Editing an antibody against a bacterial lipoyl-binding domain

The antibody covered a surface of strands, loops and helices on a bacterial lipoyl-binding domain-containing protein, where acidic side chains lay among hydrophobic ones. Structures, like every gain or loss of binding, were computed rather than measured.

Target: MAAPSDRRYTRTHVWARRGDNGDVQVGLTHVPGTYLGEAVYVELPPLDAEVAIGEPVGLIESSSAVCEVVAPVSGIIVEINPAAEHSPETITADPYGEGWLLMVRPAAPAELDSLLTCEEYERLAG

Starting antibody: VH: QVQLLESGAELARPGASVKLSCKASGYTFTRHIMQWVRQRPGQGLEWIGAIIIRFNKPRYSQKFKGKATLTADTSSSTASMQLSSLASEDSAVYYCARFNNTNSYWGQGTSVTVSS VL: DIQMTQSPSSLSASLGGKVTITCKANQDVFEQLAWYQHKPGKGPRLLIYYADELKSGISSRFSGSGSGRDYSFSISNLEPEDAATYYCLQYFMMLATFGGGTKLEIK

Predicted starting complex, target first:
């Protein structure tokens, strides 16, 4: 599985993709799934919560492990993927597609440009 | 400025319990994870567990499940660890710490001595 | 839990010399690995994070490298204040594990 080229990445295995309105879509890469297996539970911040780059803002649980979600950009939570609550297995089954987690309205849009490219991330992830 | 202030030294009998506290200041307490680490005399550092403050969700290393109980009080910005069924091997210095992959802040350590 | 095997457990070295310490994980930790210095009476100090990133304010005599399961840490041009115990720490998936530690003595 290859990291898509249309988004940026963090060293904590989170991707961030700018949408048409400037809001940033956030999800996990494929790496946490290699350890978690199938996700069974997720906790995410509420709408309108303020988050800061580098801070833990969510958690993903499987039967055997837990993964924190670290914010890739600072801003306000404007959307939560409704499928995460009802079908958490999609988070690990389709991490780059339907398994997205959050939409963030960025407080500092330039933060996204400082994240890793897909090539840089693939050299890290291996 | 991030500061973690731990409670004072404890002297306890075998079989007793103690509760250690760690008061945080200089940052938004609910936006971070608090870790607990111990060091027995002559031994290395041992990770005990962590609590995700925002979700009030503790995680423990396998060794400390049943020994340690982690809690947090957001109104006082205080994390606590209760150690139960104390034995002589639980004599150690116990640290609270706020660390992640890029930053690390540690309390001064709390000595716990278990003697009969 | 992820296991970390750190070696050597102790070593002695001369001023101006160089030492290397290794940590091996029992699974890939994707470079979420740090190196700490711990001296008696002080809290542990973060030196290296993400396997090879030097923490701001830490001397460039300290360095780290590695990937996958195998990581190395080196101190060059040893100084008396480098006498300490050094630990690797993995922090992958919210579970942390310290290596067993390496006690460094400077002659």
């Amino acid at each position: 599985m290859a990291a898509p080229s249309d988004r940026r990445y963090t060293r904590t295995h989170v991707w961030a993709r700018r949408g048409d309105n400037g809001d940033v879509q956030v999800g996990l890469t494929h790496v946490p799934g290699t350890y978690l297996g199938e996700a069974v539970y997720v906790e995410l911040p509420p709408l309108d919560a303020e988050v800061a780059i580098g801070e833990p803002v969510g958690l993903i649980e499987s039967s055997s492990a837990v993964c924190e979600v670290v914010a890739p950009v600072s801003g306000i939570i404007v959307e939560i993927n409704p499928a995460a609550e009802h079908s958490p297995e999609t988070i690990t089954a389709d991490p780059y597609g339907e398994g997205w987690l959050l939409m963030v309205r960025p407080a500092a849009p330039a933060e996204l440009d400082s994240l890793l490219t897909c090539e840089e991330y693939e050299r890290l992830a291996g | 400025q991030v500061q973690l202030l731990e409670s004072g030294a404890e002297l306890a009998r075998p079989g007793a319990s103690v509760k250690l506290s760690c008061k945080a200041s200089g940052y938004t307490f609910t936006r971070h994870i608090m870790q607990w680490v111990r060091q027995r005399p002559g031994q290395g550092l041992e990770w005990i567990g962590a609590i995700i403050i925002r979700f009030n969700k503790p995680r423990y290393s396998q060794k400390f499940k049943g020994k340690a109980t982690l809690t947090a009080d957001t109104s006082s910005s205080t994390a606590s660890m209760q150690l139960s069924s104390l034995a002589s091997e639980d004599s150690a210095v116990y640290y609270c710490a706020r660390f992640n992959n890029t930053n690390s802040y540690w309390g001064q350590g709390t000595s716990v001595t278990v003697s009969s | 839990d992820i296991q970390m095997t750190q070696s050597p457990s102790s070593l002695s070295a001369s001023l101006g010399g160089k030492v290397t310490i290794t940590c091996k994980a029992n699974q890939d930790v994707f470079e979420q690995l740090a190196w700490y210095q711990h001296k008696p009476g002080k809290g542990p100090r973060l030196l290296i994070y993400y396997a090879d990133e030097l923490k701001s304010g830490i001397s460039s005599r300290f360095s780290g490298s590695g990937s996958g399961r195998d990581y190395s840490f080196s101190i060059s041009n040893l100084e008396p204040e480098d006498a300490a115990t050094y630990y690797c720490l993995q922090y992958f998936m919210m579970l942390a594990t310290f290596g067993g530690g390496t006690k460094l003595e400077i002659k």

Numbering is sequential along each chain. Antibody residues are marked VH or VL; unmarked residues belong to the target. Each variant was compared with its parent, the best design so far.

1. The variant with VH arginine 54 to lysine, VH phenylalanine 99 to tyrosine and VL glutamine 32 to leucine was predicted to be affinity-enhancing. In CDR-H2, VH Lys54 formed a salt bridge with Glu55, where arginine had only grazed the surface. VL Leu32, in CDR-L1, gave up a hydrogen bond to His13, and VH 99 made no steady contact either way. The new charge pair plausibly helped, and all three edits were carried forward.

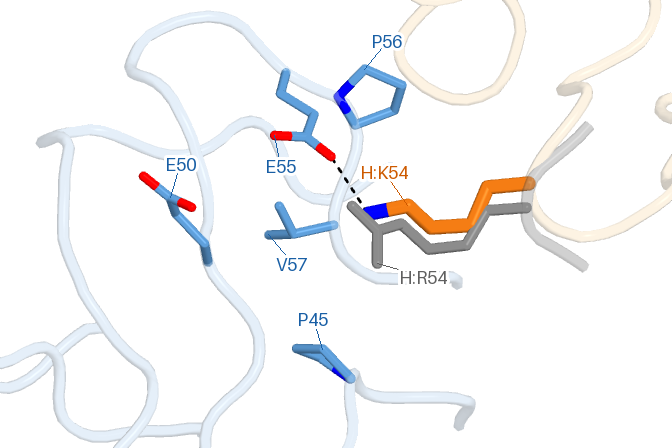
VH arginine 54 to lysine near Glu55 and Pro56, with the old side chain gray, the new one orange and target residues blue. Only one of the repeated predictions is pictured each time, with dashes for its possible hydrogen bonds; the description keeps to bonds found in a majority of the models.

2. With VH tyrosine 99 to phenylalanine, VH serine 104 to glycine and VL leucine 32 to glutamine in place, modelled engagement was far worse than the parent's. VL Gln32 hydrogen-bonded to His13 and the Arg11 backbone, but VH lost packing against Glu43, Pro56 and Thr12. Neither edited CDR-H3 position had a steady contact, so any effect of theirs was probably indirect.

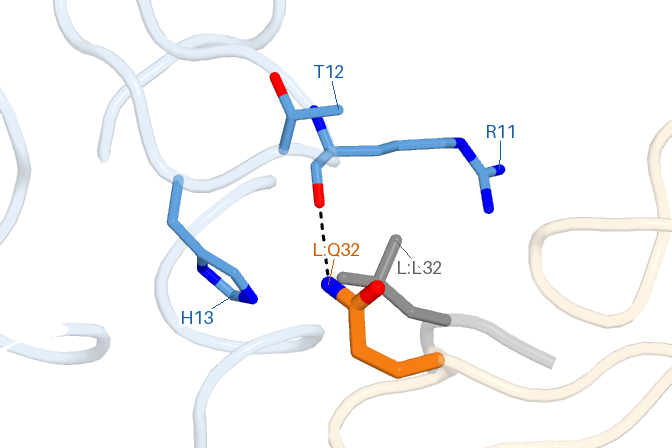
VL leucine 32 to glutamine beside Arg11, Thr12 and His13.

3. Next came VH arginine 59 to methionine, VL leucine 32 to glutamate and VL glutamate 53 to tryptophan, with weaker predicted binding. VH Met59 still packed against Val66, and VL Glu32 hydrogen-bonded to His13. In CDR-L2, VL Trp53 replaced a salt bridge to Arg11 with packing, while VL Asp52 lost its own bridge. No single culprit stood out.

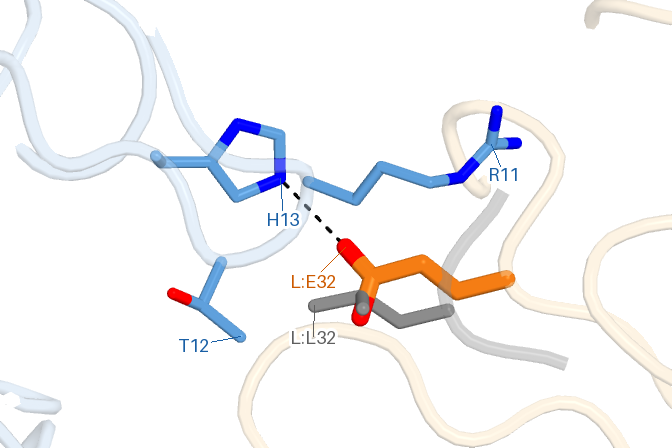
VL leucine 32 to glutamate beside Arg11, Thr12 and His13.

4. On changing VH arginine 59 to lysine, VL phenylalanine 30 to tryptophan, VL tyrosine 50 to glutamate and VL phenylalanine 92 to tyrosine, computed binding went down. VL Trp30 reached further along the C-terminal helix, but VL Tyr92 left Val31 and Tyr35 for His13, and VH Lys59 barely reached Val66. VL Glu50 paired with Arg11 while VL Asp52 and VL Glu53 let go. Lost hydrophobic packing may have outweighed the gains.

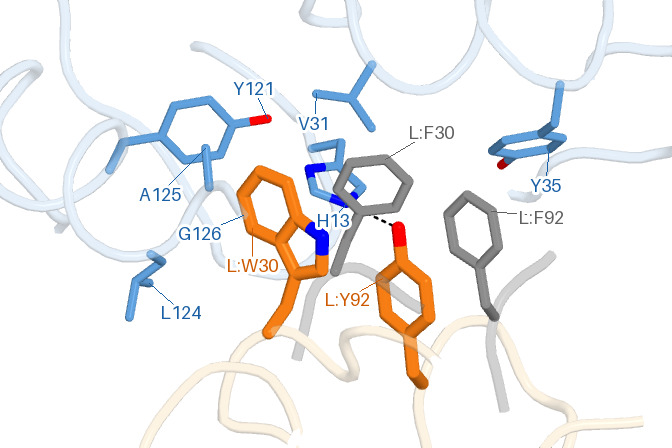
VL phenylalanine 30 to tryptophan and VL phenylalanine 92 to tyrosine near His13, Val31, Tyr35 and Leu124.

5. In the presence of VH arginine 31 to aspartate, VH phenylalanine 55 to arginine and VH arginine 59 to lysine, predicted binding appeared diminished. In CDR-H1, VH Asp31 lost the salt bridge to Glu55, as like charges would suggest. VH Arg55 paired with Glu61 but abandoned the Val57–Leu59 patch, which probably suited an aromatic ring better. VH Lys59 again only brushed Val66.

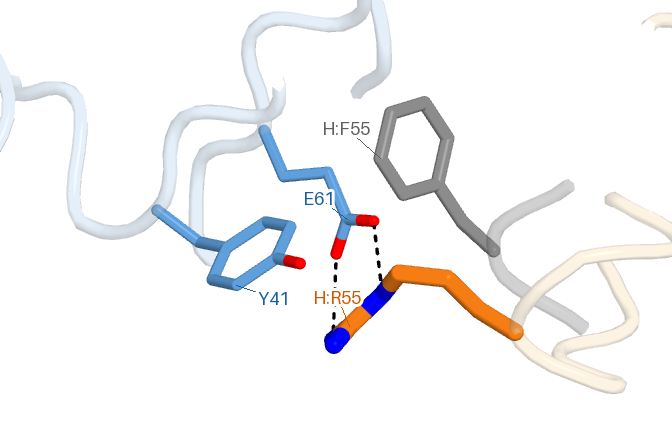
VH phenylalanine 55 to arginine near Tyr41 and Glu61, with the old binder laid onto the new pose.

6. In the variant with VH proline 58 to alanine, VH asparagine 101 to glutamine, VL glutamate 53 to asparagine and VL tyrosine 91 to histidine, the modelled interaction was strengthened. The edited residues made little contact: VH Gln101 loosened from Thr12, and VL Asn53 dropped the Arg11 salt bridge. Elsewhere, VH Arg59 paired with Glu61, VL Phe30 reached Tyr35 and VL Phe92 reached His13, suggesting an indirect benefit. This became the parent.

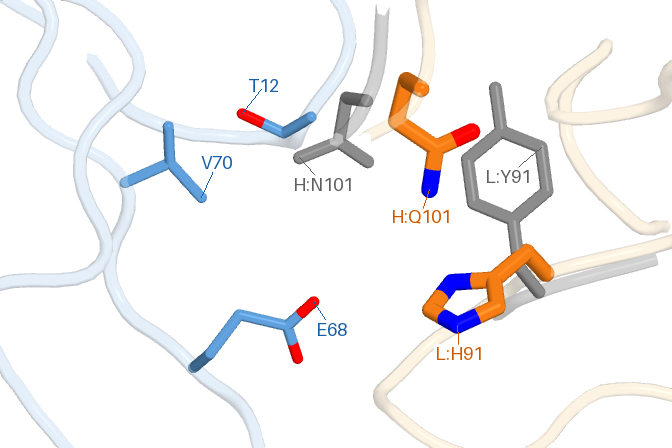
VH asparagine 101 to glutamine and VL tyrosine 91 to histidine near Thr12 and Glu68.

7. The variant with VH threonine 28 to isoleucine, VH histidine 32 to tyrosine and VH isoleucine 53 to proline was computed to be affinity-enhancing. None of these new CDR-H1 and CDR-H2 residues steadily touched the target. VH Lys57 gained packing on Val66 and VL Leu32 on Arg11, while other contacts lapsed, including VH Arg59's bridge to Glu61. The contacts left the gain unexplained, though loop shape may have mattered. All three edits were kept.

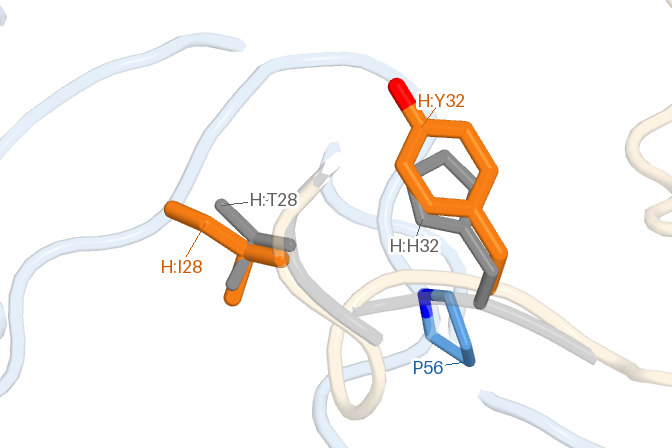
VH histidine 32 to tyrosine and VH threonine 28 to isoleucine, shown with Pro56.

8. With VH tyrosine 32 to histidine, VL leucine 32 to glutamine and VL asparagine 53 to glutamate in place, predicted engagement was far worse. VL Gln32 hydrogen-bonded to the Arg11 backbone and VL Glu53 regained its salt bridge. However, VH Lys57, VL Met93 and VL Met94 all left Val66, and that shared hydrophobic contact may have been worth more.

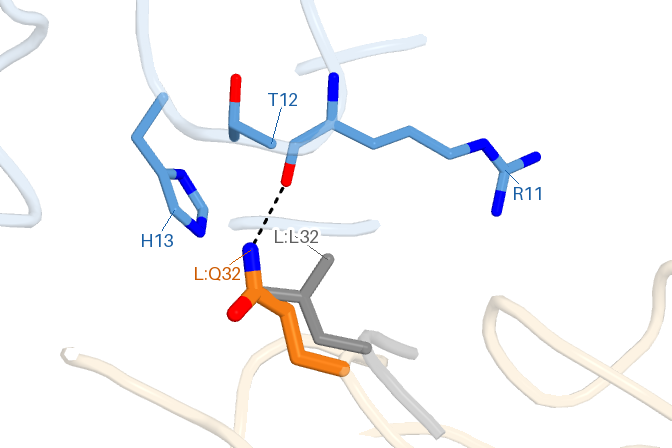
VL leucine 32 to glutamine, shown with Arg11, Thr12 and His13.

9. Next came VH arginine 59 to aspartate, VH asparagine 100 to serine and VL methionine 94 to histidine, with much weaker modelled binding. The antibody adopted a different pose. VH Ser100 hydrogen-bonded to Glu68, but VH Asp59 and CDR-L3's VL His94 both lost Val66. A short carboxylate was probably ill-suited to this acidic neighbourhood.

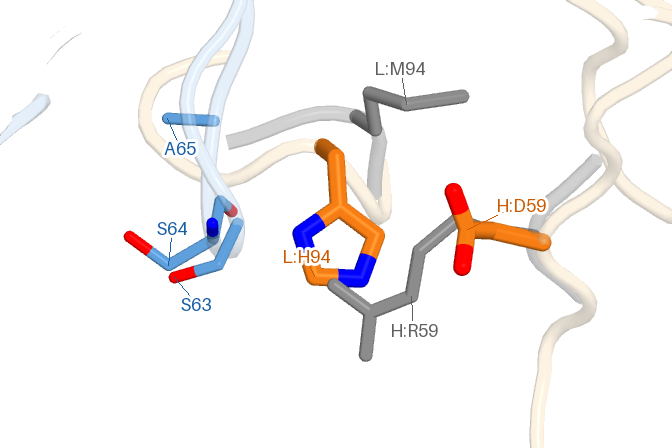
VL methionine 94 to histidine and VH arginine 59 to aspartate near Ser63, Ser64 and Ala65, with the old binder laid onto the new pose.

10. On changing VH arginine 31 to histidine, VH arginine 59 to isoleucine and VL phenylalanine 30 to glycine, expected binding fell sharply. VH His31 touched Glu55 without a salt bridge, and VH Ile59 retained Val66. VL Gly30 offered only a backbone hydrogen bond to His13, where the ring had packed against His13, Val31, Tyr35 and Ala125. New polar contacts nearby apparently could not compensate.

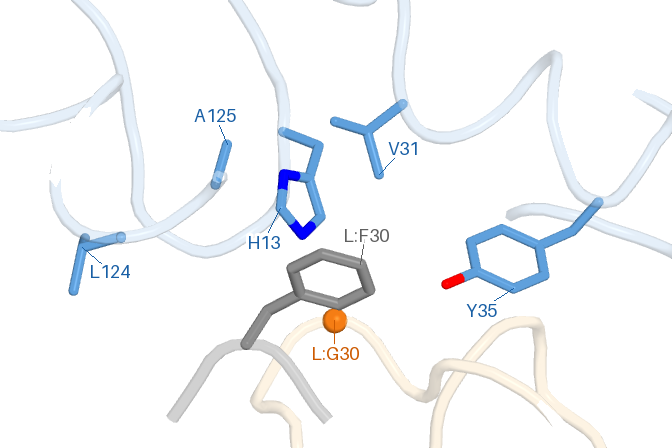
VL phenylalanine 30 to glycine near His13, Val31, Tyr35 and Ala125.

11. In the presence of VH lysine 57 to tyrosine, VL glutamate 31 to tyrosine and VL tyrosine 50 to aspartate, computed binding appeared greatly diminished. Both new tyrosines preserved packing but sacrificed salt bridges, VH 57's with Glu61 and VL 31's with Arg11. Although VL Asp50 paired with Arg11 instead, the original charges probably mattered.

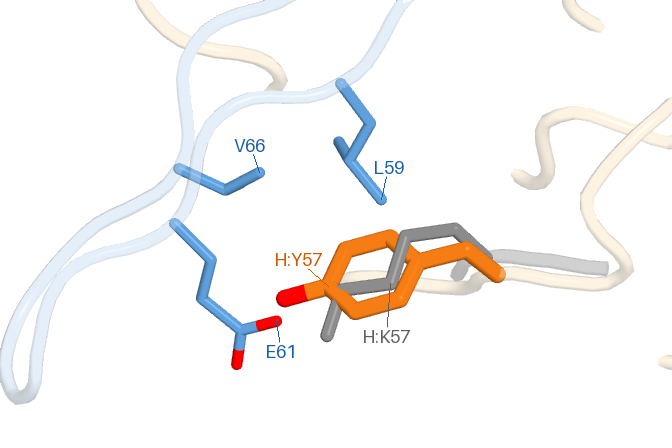
VH lysine 57 to tyrosine beside Leu59, Glu61 and Val66.

12. In the variant with VH isoleucine 52 to threonine, VH asparagine 100 to methionine and VL phenylalanine 92 to tyrosine, the predicted interaction was greatly weakened. No reliable binding geometry emerged, so the cause remained uncertain. In the parent, VH Ile52 had rested on Pro56 and VL Phe92 on Tyr35; added hydroxyls may have disturbed that packing.

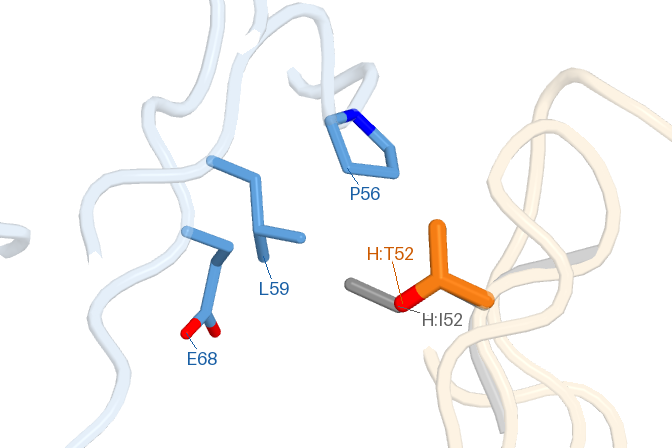
VH isoleucine 52 to threonine near Pro56, Leu59 and Glu68, with the variant laid onto the parent's pose.

13. The variant with VL aspartate 28 to glutamate, VL phenylalanine 30 to tryptophan and VL tyrosine 50 to leucine was predicted to be strongly affinity-lowering. The pose shifted: VL Trp30 touched only Thr34 and Tyr35, VL Leu50 lost Arg11, and VH Arg31 lost its Glu55 salt bridge. Tryptophan had kept the original contacts in variant 4, so bulk alone seemed an insufficient explanation.

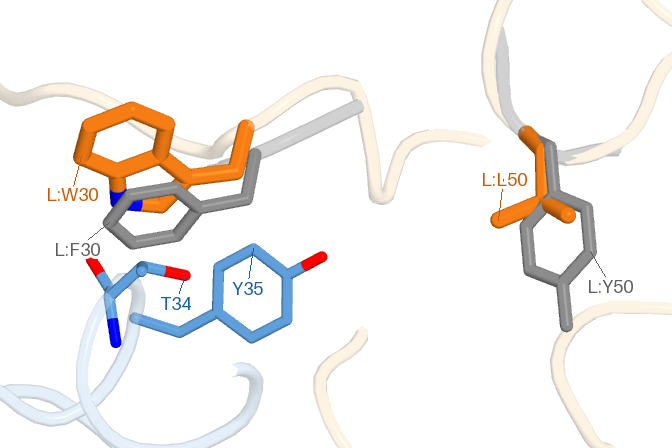
VL phenylalanine 30 to tryptophan and VL tyrosine 50 to leucine, shown with Thr34 and Tyr35 and the old binder laid onto the new pose.

14. With VH asparagine 56 to glycine, VH asparagine 103 to aspartate and VL phenylalanine 92 to aspartate in place, modelled engagement was far worse. Again, the complex could not be placed with confidence. Only VL Phe92 had steadily touched the target, making the loss of its ring against Tyr35 a plausible but unproven cause.

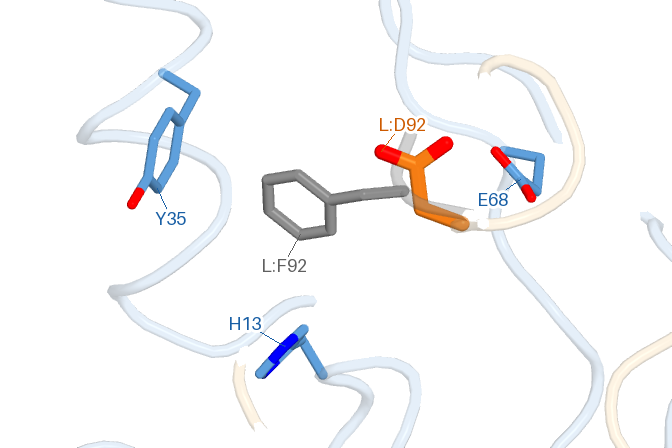
VL phenylalanine 92 to aspartate near His13, Tyr35 and Glu68, with the variant laid onto the parent's pose.

The best design was variant 7, which also carried the edits of variants 1 and 6. It had a confidently modelled interface and far better predicted binding than the start.

Final antibody: VH: QVQLLESGAELARPGASVKLSCKASGYIFTRYIMQWVRQRPGQGLEWIGAIIPKFNKARYSQKFKGKATLTADTSSSTASMQLSSLASEDSAVYYCARYNQTNSYWGQGTSVTVSS VL: DIQMTQSPSSLSASLGGKVTITCKANQDVFELLAWYQHKPGKGPRLLIYYADNLKSGISSRFSGSGSGRDYSFSISNLEPEDAATYYCLQHFMMLATFGGGTKLEIK

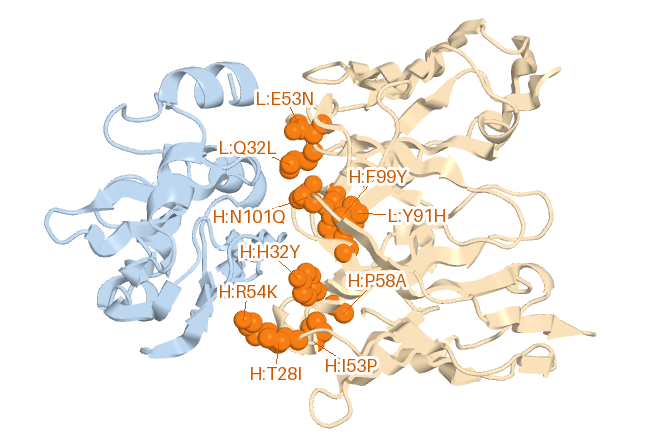
The final complex, with the target pale blue, the antibody pale orange and side chains differing from the start as orange spheres.

Because edits always came in groups, single-position preferences remained inferences. On VH, the predictions favored positive charges facing acids: VH Arg31 and VH Lys54 at Glu55, and VH Lys57 at Glu61. They also favored hydrophobic packing, with VH Ile52 on Pro56 and VH Phe55 on Val57–Leu59. Long side chains from VH Arg59, VH Lys57, VL Met93 and VL Met94 covered Val66, and every variant replacing VH Arg59 fared worse.

On VL, the predictions favored phenylalanines at positions 30 and 92 against the helix bearing Tyr35, with VL Glu31, VL Leu32 and VL Tyr50 around Arg11. They argued against acids at VH 31 or VH 59, polar residues at VL 32, and trading hydrophobic packing for extra hydrogen bonds or salt bridges.